A phenylalanine in a loop of the target, dTTP/UTP pyrophosphatase, marks the site considered here, which also takes in neighbouring strands and helices. The binder is a nanobody (VHH).

Target sequence: MSLFAPPIGFVADTRPLILASSSPRRRELLDRYGYAFTVVEPDPTAECGICSRETPPELVARLAYQKAANVIDKLDRGLVLGCDTVAECVGIVLGKPENREHAREMLRRLRGREHSVYSGLCLWDKESANRIVRVDVSKLWMDAIGDSDLEAYLDTDQWVGKAGAFGFQDGPDWIHLRAGSPTNVVGLPMELLADSLTRM

Starting design: QLQLVESGGGLVQPGGSLRLSCEASGFAVSSWTMYWYRQAPGKQRELVAFITKKGKIDYADSVKGRFTISRDNAKNTVYLQMNSLRPEDTAIYYCVTIGTMNGRLFLYWGKGTPVTVSS

A model of the two together, with the target as the first chain:
């Protein structure tokens, strides 16, 4: 059954879909768009990043592939979806803040600047051995908020556990999507997924 | 229950104007940032304009000075006034919102309204 709103990022497919991710947001997006799927978590070693010269698109492509590869070995059949998402500002990949001070430094780096969200997406069909690896990019802008607005935000819990110290979907009035897919920013580029399904 | 419905598209000559409407049902347009996106045949969907819940507005560079987004909370409607239209503005225009409500993700796209700019 399709979602209440038309599911732009949905393509019907008869192959069993396996999400190689523990991300609640990726599960929520697949559910929201009407996909039937199961979850098989990749081993933690599938996220090992030993290559220090990767650009953000290379990084997310490799990690999406590695997650799918880890899960595909556990299956007899099915279509595995691997995905990895990073935020990047002025050449620096942004992780989750360790504490309030780290969040403050991240937000100071972001304010008044454009930043990018990259997702790698891997689809791997076990039976055919066909696979596709693609990357999606969204562009975001953070207003040049003053220190008082920044500290007021840090007084909330909305920065905790979030890459770049913010959640776009939580609706801060000073973060704006300027280009690309909003679902990519949430953690799974649903439009790219649908297009990729048509190519498999 | 929850939906976005675009209207006001059509065929127009270069240099002309159109006003698109996006009427929301089941939630208030002032609750989340409202976006206009467009998709030309064979191209990726691109952002056109947005208006935040506090009323901050911005536009894609390609439409700045020609398009104006606005919001009427009493009619629960977001508008896109498109002036000085060019052939490259030909696309299906979509009204979009994304956010969280009570800790759950919501995402709504309208069905789109087609705009054709040609002589």
């Amino acid at each position: 059954m399709s979602l209440f709103a038309p599911p732009i990022g949905f393509v019907a497919d008869t192959r069993p879909l396996i999400l190689a991710s523990s991300s609640p947001r990726r599960r929520e997006l697949l559910d929201r768009y009407g996909y039937a799927f199961t979850v098989v978590e990749p081993d933690p070693t599938a996220e090992c990043g030993i290559c220090s010269r990767e650009t953000p698109p290379e990084l997310v492509a490799r990690l999406a592939y590695q997650k799918a590869a880890n899960v595909i070995d556990k299956l007899d059949r099915g279509l595995v979806l691997g995905c990895d998402t990073v935020a990047e500002c002025v050449g620096i990949v942004l992780g989750k803040p360790e504490n309030r001070e780290h969040a403050r430094e991240m937000l100071r780096r972001l304010r008044g600047r454009e930043h990018s969200v990259y997702s790698g997406l891997c689809l791997w069909d076990k039976e055919s051995a066909n696979r596709i690896v693609r990357v999606d990019v969204s562009k975001l802008w953070m207003d040049a908020i003053g220190d008082s607005d920044l500290e007021a935000y840090l007084d909330t819990d909305q920065w905790v556990g979030k890459a770049g110290a913010f959640g776009f979907q939580d609706g801060p009035d000073w973060i704006h999507l300027r280009a690309g897919s909003p679902t990519n920013v949430v953690g799974l580029p649903m439009e790219l997924l649908a297009d990729s399904l048509t190519r498999m | 229950q929850l939906q976005l419905v675009e209207s006001g598209g059509g065929l127009v000559q270069p240099g002309g104007s159109l006003r698109l409407s996006c009427e929301a049902s089941g939630f208030a347009v002032s609750s989340w940032t409202m976006y206009w996106y467009r998709q030309a045949p064979g191209k990726q969907r691109e952002l056109v304009a947005f208006i935040t819940k506090k009323g901050k507005i911005d536009y894609a560079d390609s439409v700045k000075g020609r398009f104006t987004i606005s919001r009427d909370n009493a009619k629960n409607t977001v508008y896109l006034q498109m002036n000085s239209l060019r052939p490259e503005d030909t696309a299906i225009y979509y009204c979009v919102t994304i956010g969280t409500m009570n800790g759950r993700l919501f995402l709504y796209w309208g069905k789109g309204t087609p705009v054709t700019v040609s002589s």

All structures and changes in binding come from computer prediction, and none was measured in the lab. Numbering is sequential along each chain and follows no antibody scheme. Each variant is made from the running best, and an edit carries forward only where stated.

## Variant 1: position 105

What happens when the binder's CDR3 changes from L to T at position 105?

Prediction: Affinity is lower in the model. The leucine lies against target E28 and L29, and its backbone hydrogen-bonds to E28. Threonine may be too short to cover that surface in this design, although the variant's pose is too uncertain to tell.

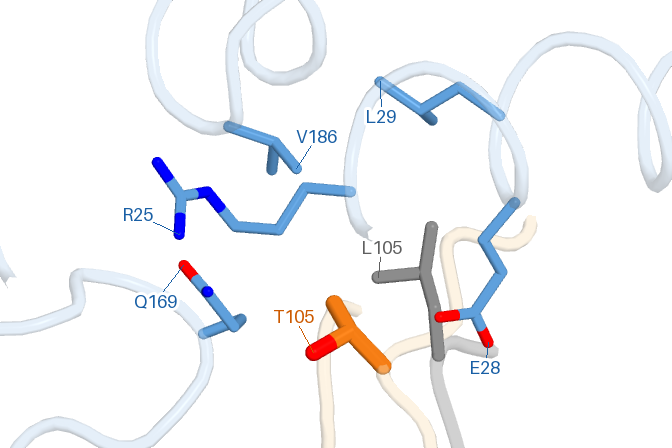
L to T at position 105, with the old side chain gray, the new one orange, and target residues including E28, L29 and Q169 blue. In every panel, a dashed line is a polar contact in that particular model; only those that persist from model to model count as bonds in the text.

## Variant 2: position 54

Does K to R at position 54, in CDR2, make a difference?

Prediction: The modelled interface is about as good as before. Lysine rests against target D173, and arginine forms a salt bridge with it. Elsewhere, binder Y35 loses contact with target L177, which may offset any gain.

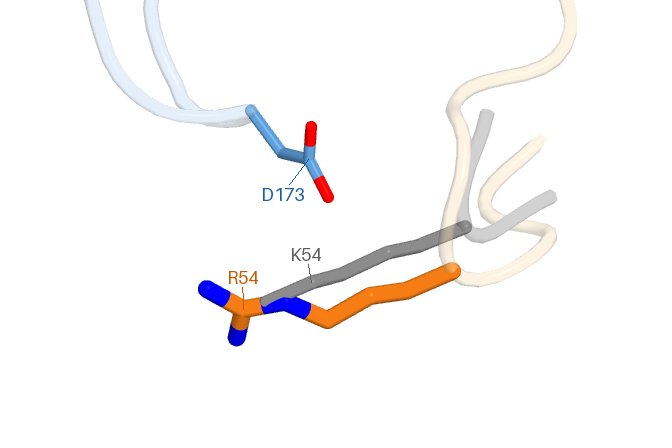
K to R at position 54, beside target D173.

## Variant 3: position 105

How does the design respond to L to N at position 105?

Prediction: The modelled interface deteriorates. Asparagine is more polar than leucine and may be a poor substitute against target E28 and L29. Its own contacts are unknown, because the variant cannot be placed reliably.

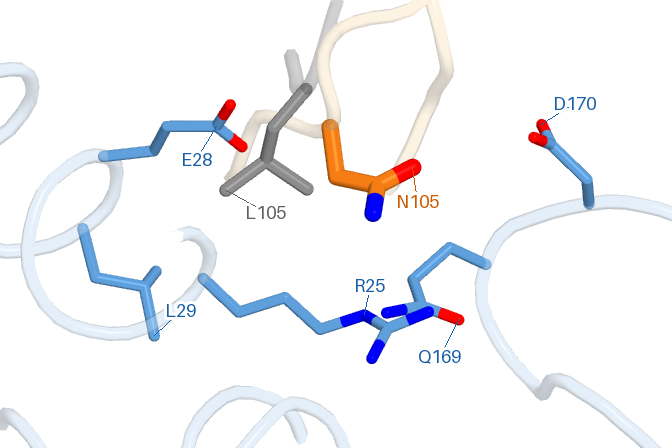
L to N at position 105, with target R25, E28, L29, Q169 and D170.

## Variant 4: position 107

What follows from shortening a CDR3 side chain, with L to V at position 107?

Prediction: Computed affinity is higher, and this variant becomes the running best. Valine keeps leucine's contacts with target Y33 and T183. The binder's framework also gains contacts, Y37 with target P182 and W109 with target E191. A smaller hydrophobic group may let the surrounding surface settle closer.

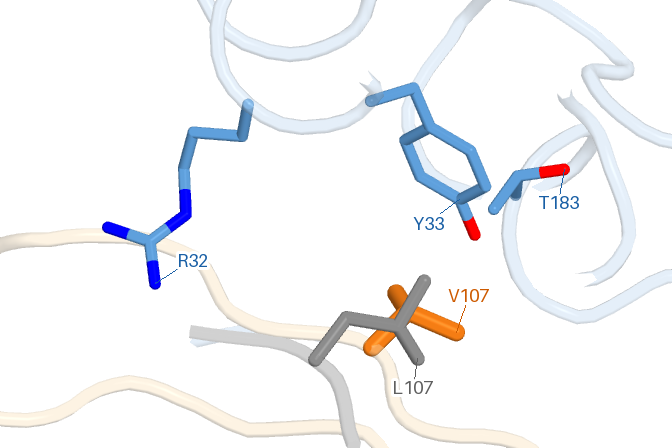
L to V at position 107, near target R32, Y33 and T183.

## Variant 5: position 58

What is the effect of D to P at position 58, in CDR2?

Prediction: The modelled interface deteriorates sharply, and no dependable pose emerges. Proline cannot form aspartate's salt bridge with target R178. It also restricts the backbone and removes an amide hydrogen, so the loss cannot simply be assigned to charge.

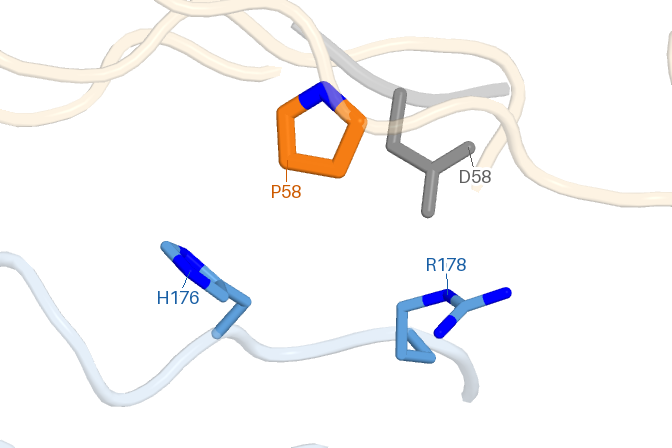
D to P at position 58, laid onto the earlier design's pose, with target H176 and R178.

## Variant 6: position 107

How does V to S at position 107 compare with the running best?

Prediction: Expected affinity is far lower. Valine presents a nonpolar surface to target Y33 and T183, and serine is probably too small and polar to replace it. The variant's placement is too doubtful to confirm this.

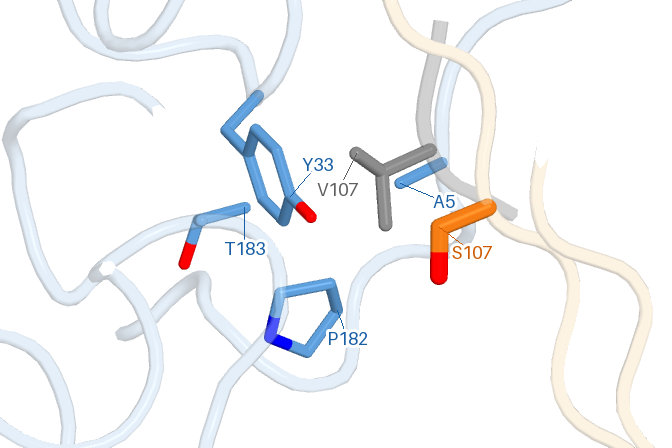
V to S at position 107, with target A5, Y33, P182 and T183.

## Variant 7: position 35

In CDR1, Y to F at position 35 removes a hydroxyl group. What results?

Prediction: The modelled interface deteriorates greatly, leaving the binder's position unresolved. Tyrosine touches target L177, a contact that phenylalanine could in principle keep. The hydroxyl appears to matter, but the contacts do not show why.

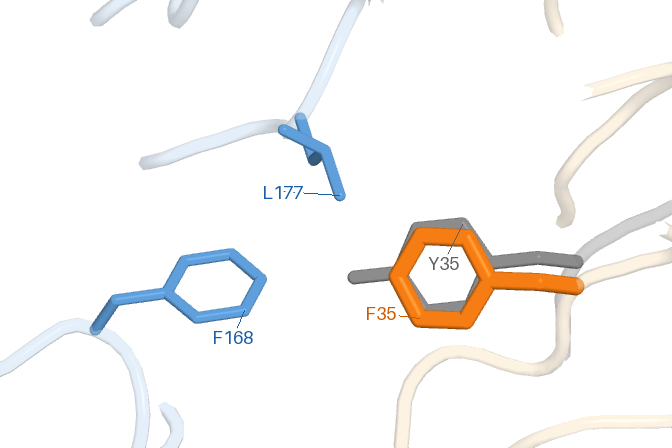
Y to F at position 35, near target F168 and L177.

## Variant 8: position 52

What does T to Y at position 52 do in CDR2?

Prediction: This variant has lower predicted affinity. Threonine hydrogen-bonds to target D173. Tyrosine carries its hydroxyl much farther from the backbone and may be unable to make the same bond, though there is no trustworthy pose to check.

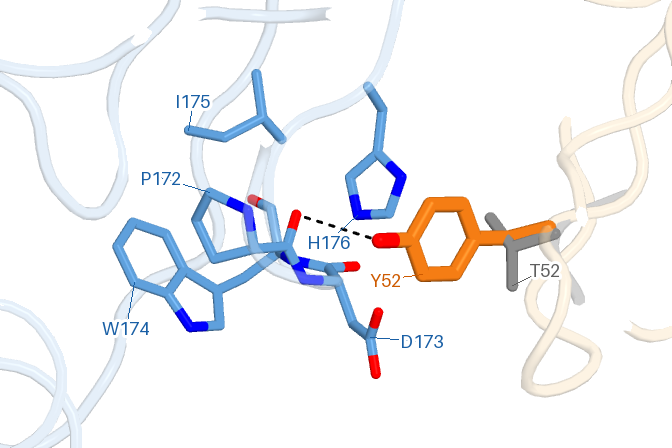
T to Y at position 52, alongside the target stretch from P172 to H176.

## Variant 9: position 50

How does the binder fare with F to P at position 50, also in CDR2?

Prediction: Computed affinity is essentially unchanged. Phenylalanine lies against target H176, whereas proline makes no consistent contact. Meanwhile, binder L47 gains contact with target L177, and binder K64 no longer sits near the like charge of target R178. These shifts may compensate for the missing ring.

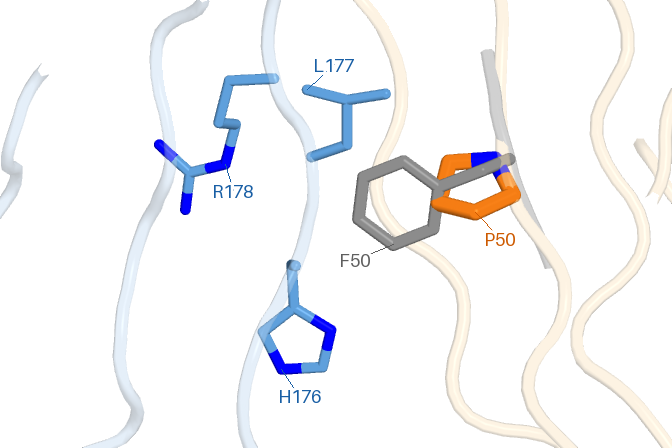
F to P at position 50, with target H176, L177 and R178.

## Variant 10: position 53

What comes of removing a CDR2 charge through K to N at position 53?

Prediction: The modelled interface deteriorates, and the pose becomes uncertain. Lysine only grazes target G171 and D173, so direct contact explains little. Its positive charge may help through longer-range attraction to that aspartate.

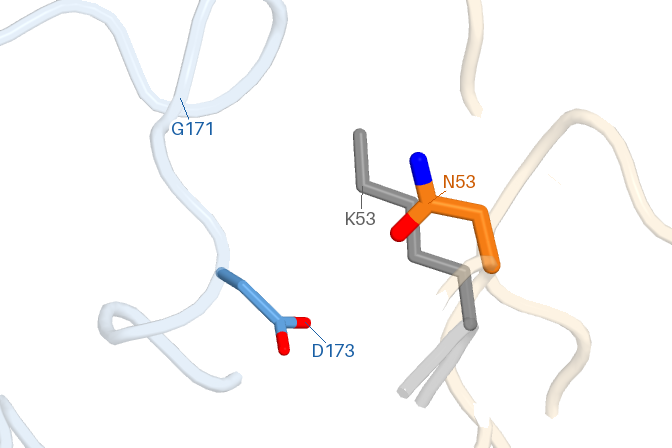
K to N at position 53, near target G171 and D173.

## Variant 11: position 105

What if CDR3 gains a charge, with L to K at position 105?

Prediction: Modelled affinity is much lower. In the running best, leucine touches target E28, L29, Q169 and V186, and its backbone hydrogen-bonds to target E28 and R32. Burying a charge on this partly nonpolar surface may cost more than the nearby glutamate repays. The model gives lysine no reliable placement.

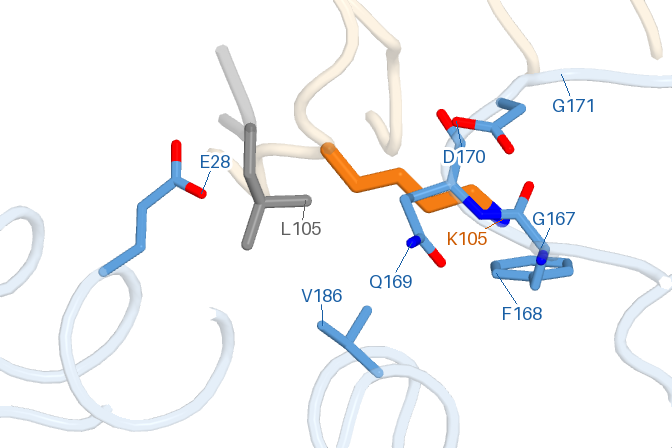
L to K at position 105, laid onto the earlier design's pose, with target residues including E28, F168, Q169 and V186.

## Variant 12: position 56

Where does K to Y at position 56, in CDR2, leave the design?

Prediction: The modelled interface deteriorates severely. Lysine forms a salt bridge with target D143 and lies along target H176. Tyrosine might cover the histidine but cannot supply the charge, a plausible cause that the unsettled pose leaves unconfirmed.

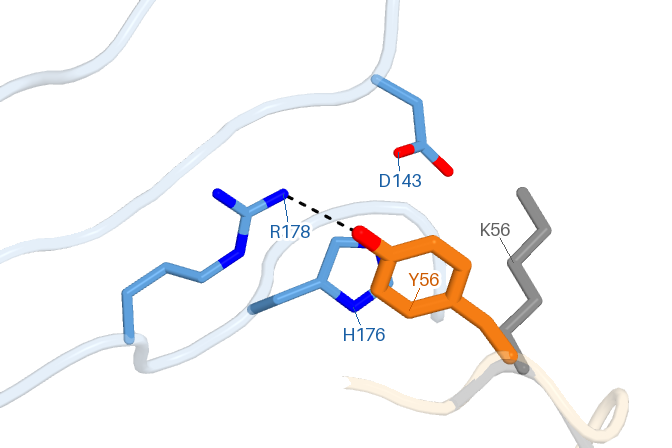
K to Y at position 56, with target D143, H176 and R178.

## Variant 13: position 105

How does a ring fare in CDR3, with L to H at position 105?

Prediction: Affinity is predicted to be lower. The flat, polar histidine may fit poorly where leucine meets target E28, L29, Q169 and V186. No clear binding arrangement emerges for this variant.

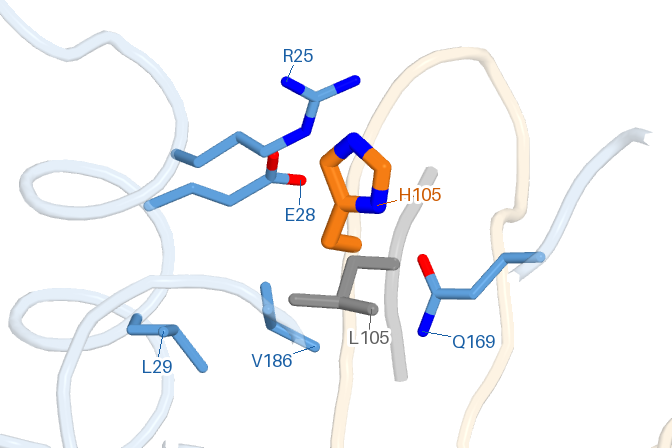
L to H at position 105, among target R25, E28, L29, Q169 and V186.

## Variant 14: position 98

I to V at position 98 trims one carbon from CDR3. What is the outcome?

Prediction: The modelled interface holds steady, and the running best keeps isoleucine. Both side chains contact target F168 and P182. Valine apparently retains enough nonpolar surface for these rings.

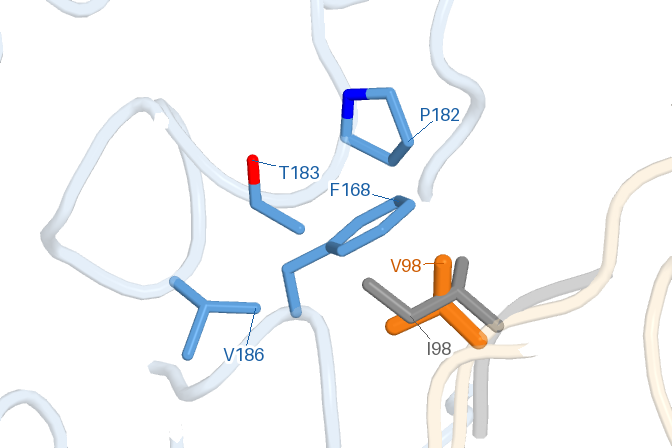
I to V at position 98, with target F168, P182, T183 and V186.

## Variant 15: position 105

What does L to T at position 105 do in the current running best, which carries V107?

Prediction: The modelled interface improves, making this the new running best. Threonine keeps contact with target Q169 and V186 but gives up leucine's contacts with E28, L29 and R32. Binder R104 now meets target E28 and forms a salt bridge. Binder L47 gains contact with target L177, binder K64 is no longer near target R178, and binder V107 stops resting against target Y33.

The same edit lowers predicted affinity in variant 1, and the two backgrounds differ only at position 107. Valine there may let the loop rearrange so that binder R104 takes over the glutamate.

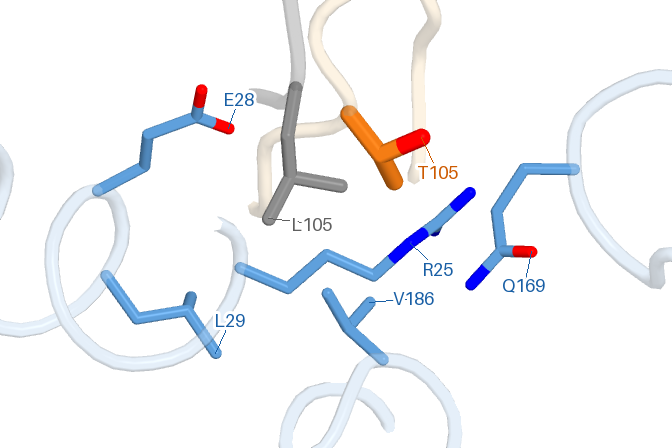
L to T at position 105, with target R25, E28, L29, Q169 and V186.

## Variant 16: position 98

What happens with I to T at position 98?

Prediction: Computed affinity is far lower, and the binder has no well-defined pose. Threonine is close in shape to the tolerated valine, but has a hydroxyl in place of a methyl. Polarity against target F168 and P182 is therefore the likely problem, although binder position 105 has also changed between the two variants.

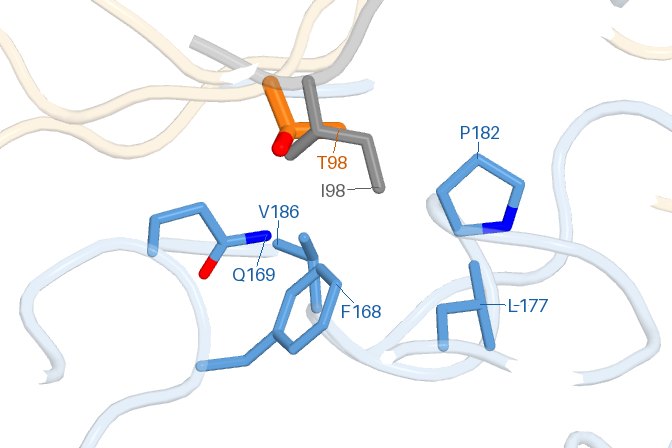
I to T at position 98, with target residues including F168, L177 and P182.

## Variant 17: position 58

How does an aromatic side chain fare in CDR2, with D to W at position 58?

Prediction: Expected affinity is higher, and the edit joins the running best. Aspartate's salt bridge with target R178 gives way to tryptophan lying against the same residue, while binder K53 loses contact with target D173. A broad ring can suit arginine's flat, charged end and its aliphatic stem. The salt bridge is evidently replaceable, which suggests that proline fares badly here because it disturbs the backbone or offers nothing in exchange.

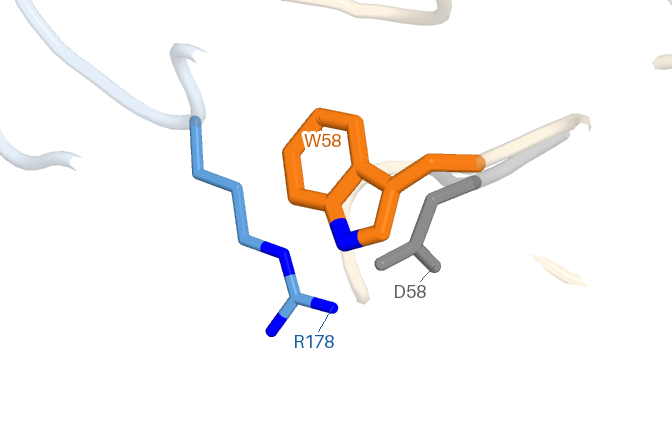
D to W at position 58, beside target R178.

## Variant 18: position 53

What is the effect of K to R at position 53?

Prediction: Modelled affinity stays about level, so lysine remains. It has no persistent target contact in the running best, whereas arginine forms a salt bridge with target D173 and a hydrogen bond to the backbone of target G171. Binder K54 loses its contact with D173, so the neighbours may simply trade roles.

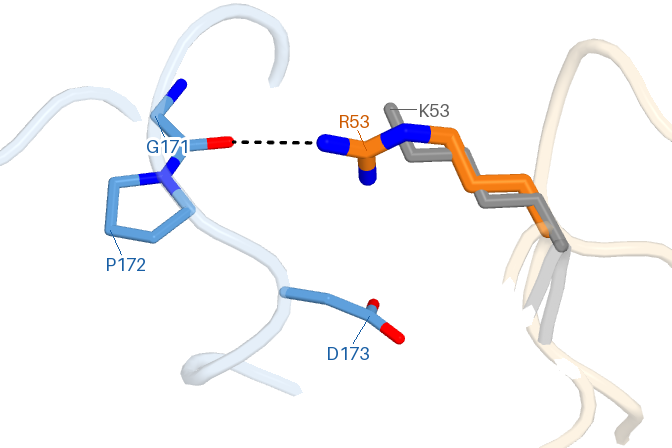
K to R at position 53, near target G171, P172 and D173.

## The overall best

The best design is variant 17, which combines L to V at position 107, L to T at position 105 and D to W at position 58. Its predicted affinity is far higher than that of the starting design, and its interface is modelled with moderate confidence.

Final sequence: QLQLVESGGGLVQPGGSLRLSCEASGFAVSSWTMYWYRQAPGKQRELVAFITKKGKIWYADSVKGRFTISRDNAKNTVYLQMNSLRPEDTAIYYCVTIGTMNGRTFVYWGKGTPVTVSS

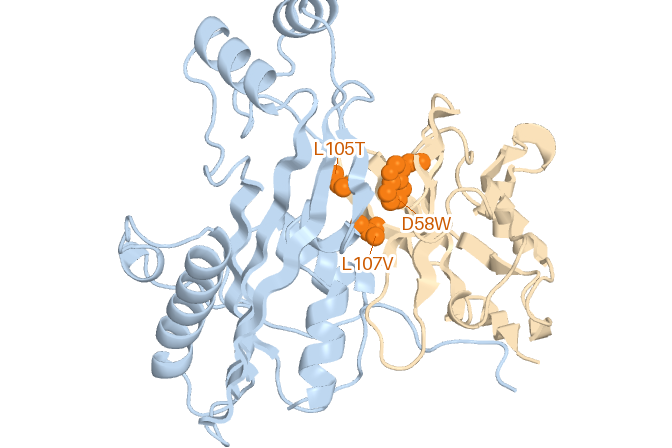
The whole final complex, with the target pale blue, the binder pale orange and the side chains that differ from the start as orange spheres.

## What this target wants

In CDR3, the predictions favor compact side chains. Binder position 98 suits isoleucine or valine against target F168 and P182, and position 107 suits valine against target P182 and T183. With that valine present, threonine is favored at 105, where it meets target Q169 and V186 while binder R104 pairs with target E28.

In CDR2, they favor tryptophan at 58 against target R178, lysine at 56 opposite target D143, and threonine at 52 hydrogen-bonded to target D173. A positive residue is preferred at 53, but extra salt bridges from arginine at 53 or 54 bring no clear gain, and the ring at 50 appears dispensable. In CDR1, tyrosine is favored at 35, next to target L177. The binder's framework also contributes contacts, including Y37 and W109 around target P182, though no edit tests them.

The predictions disfavor polar replacements at binder positions 98 and 107, proline at 58, phenylalanine at 35, tyrosine at 52 or 56, and asparagine at 53. Lysine, histidine and asparagine are also disfavored at 105 in the backgrounds tried, though threonine there shows that an edit's effect can depend on its neighbours.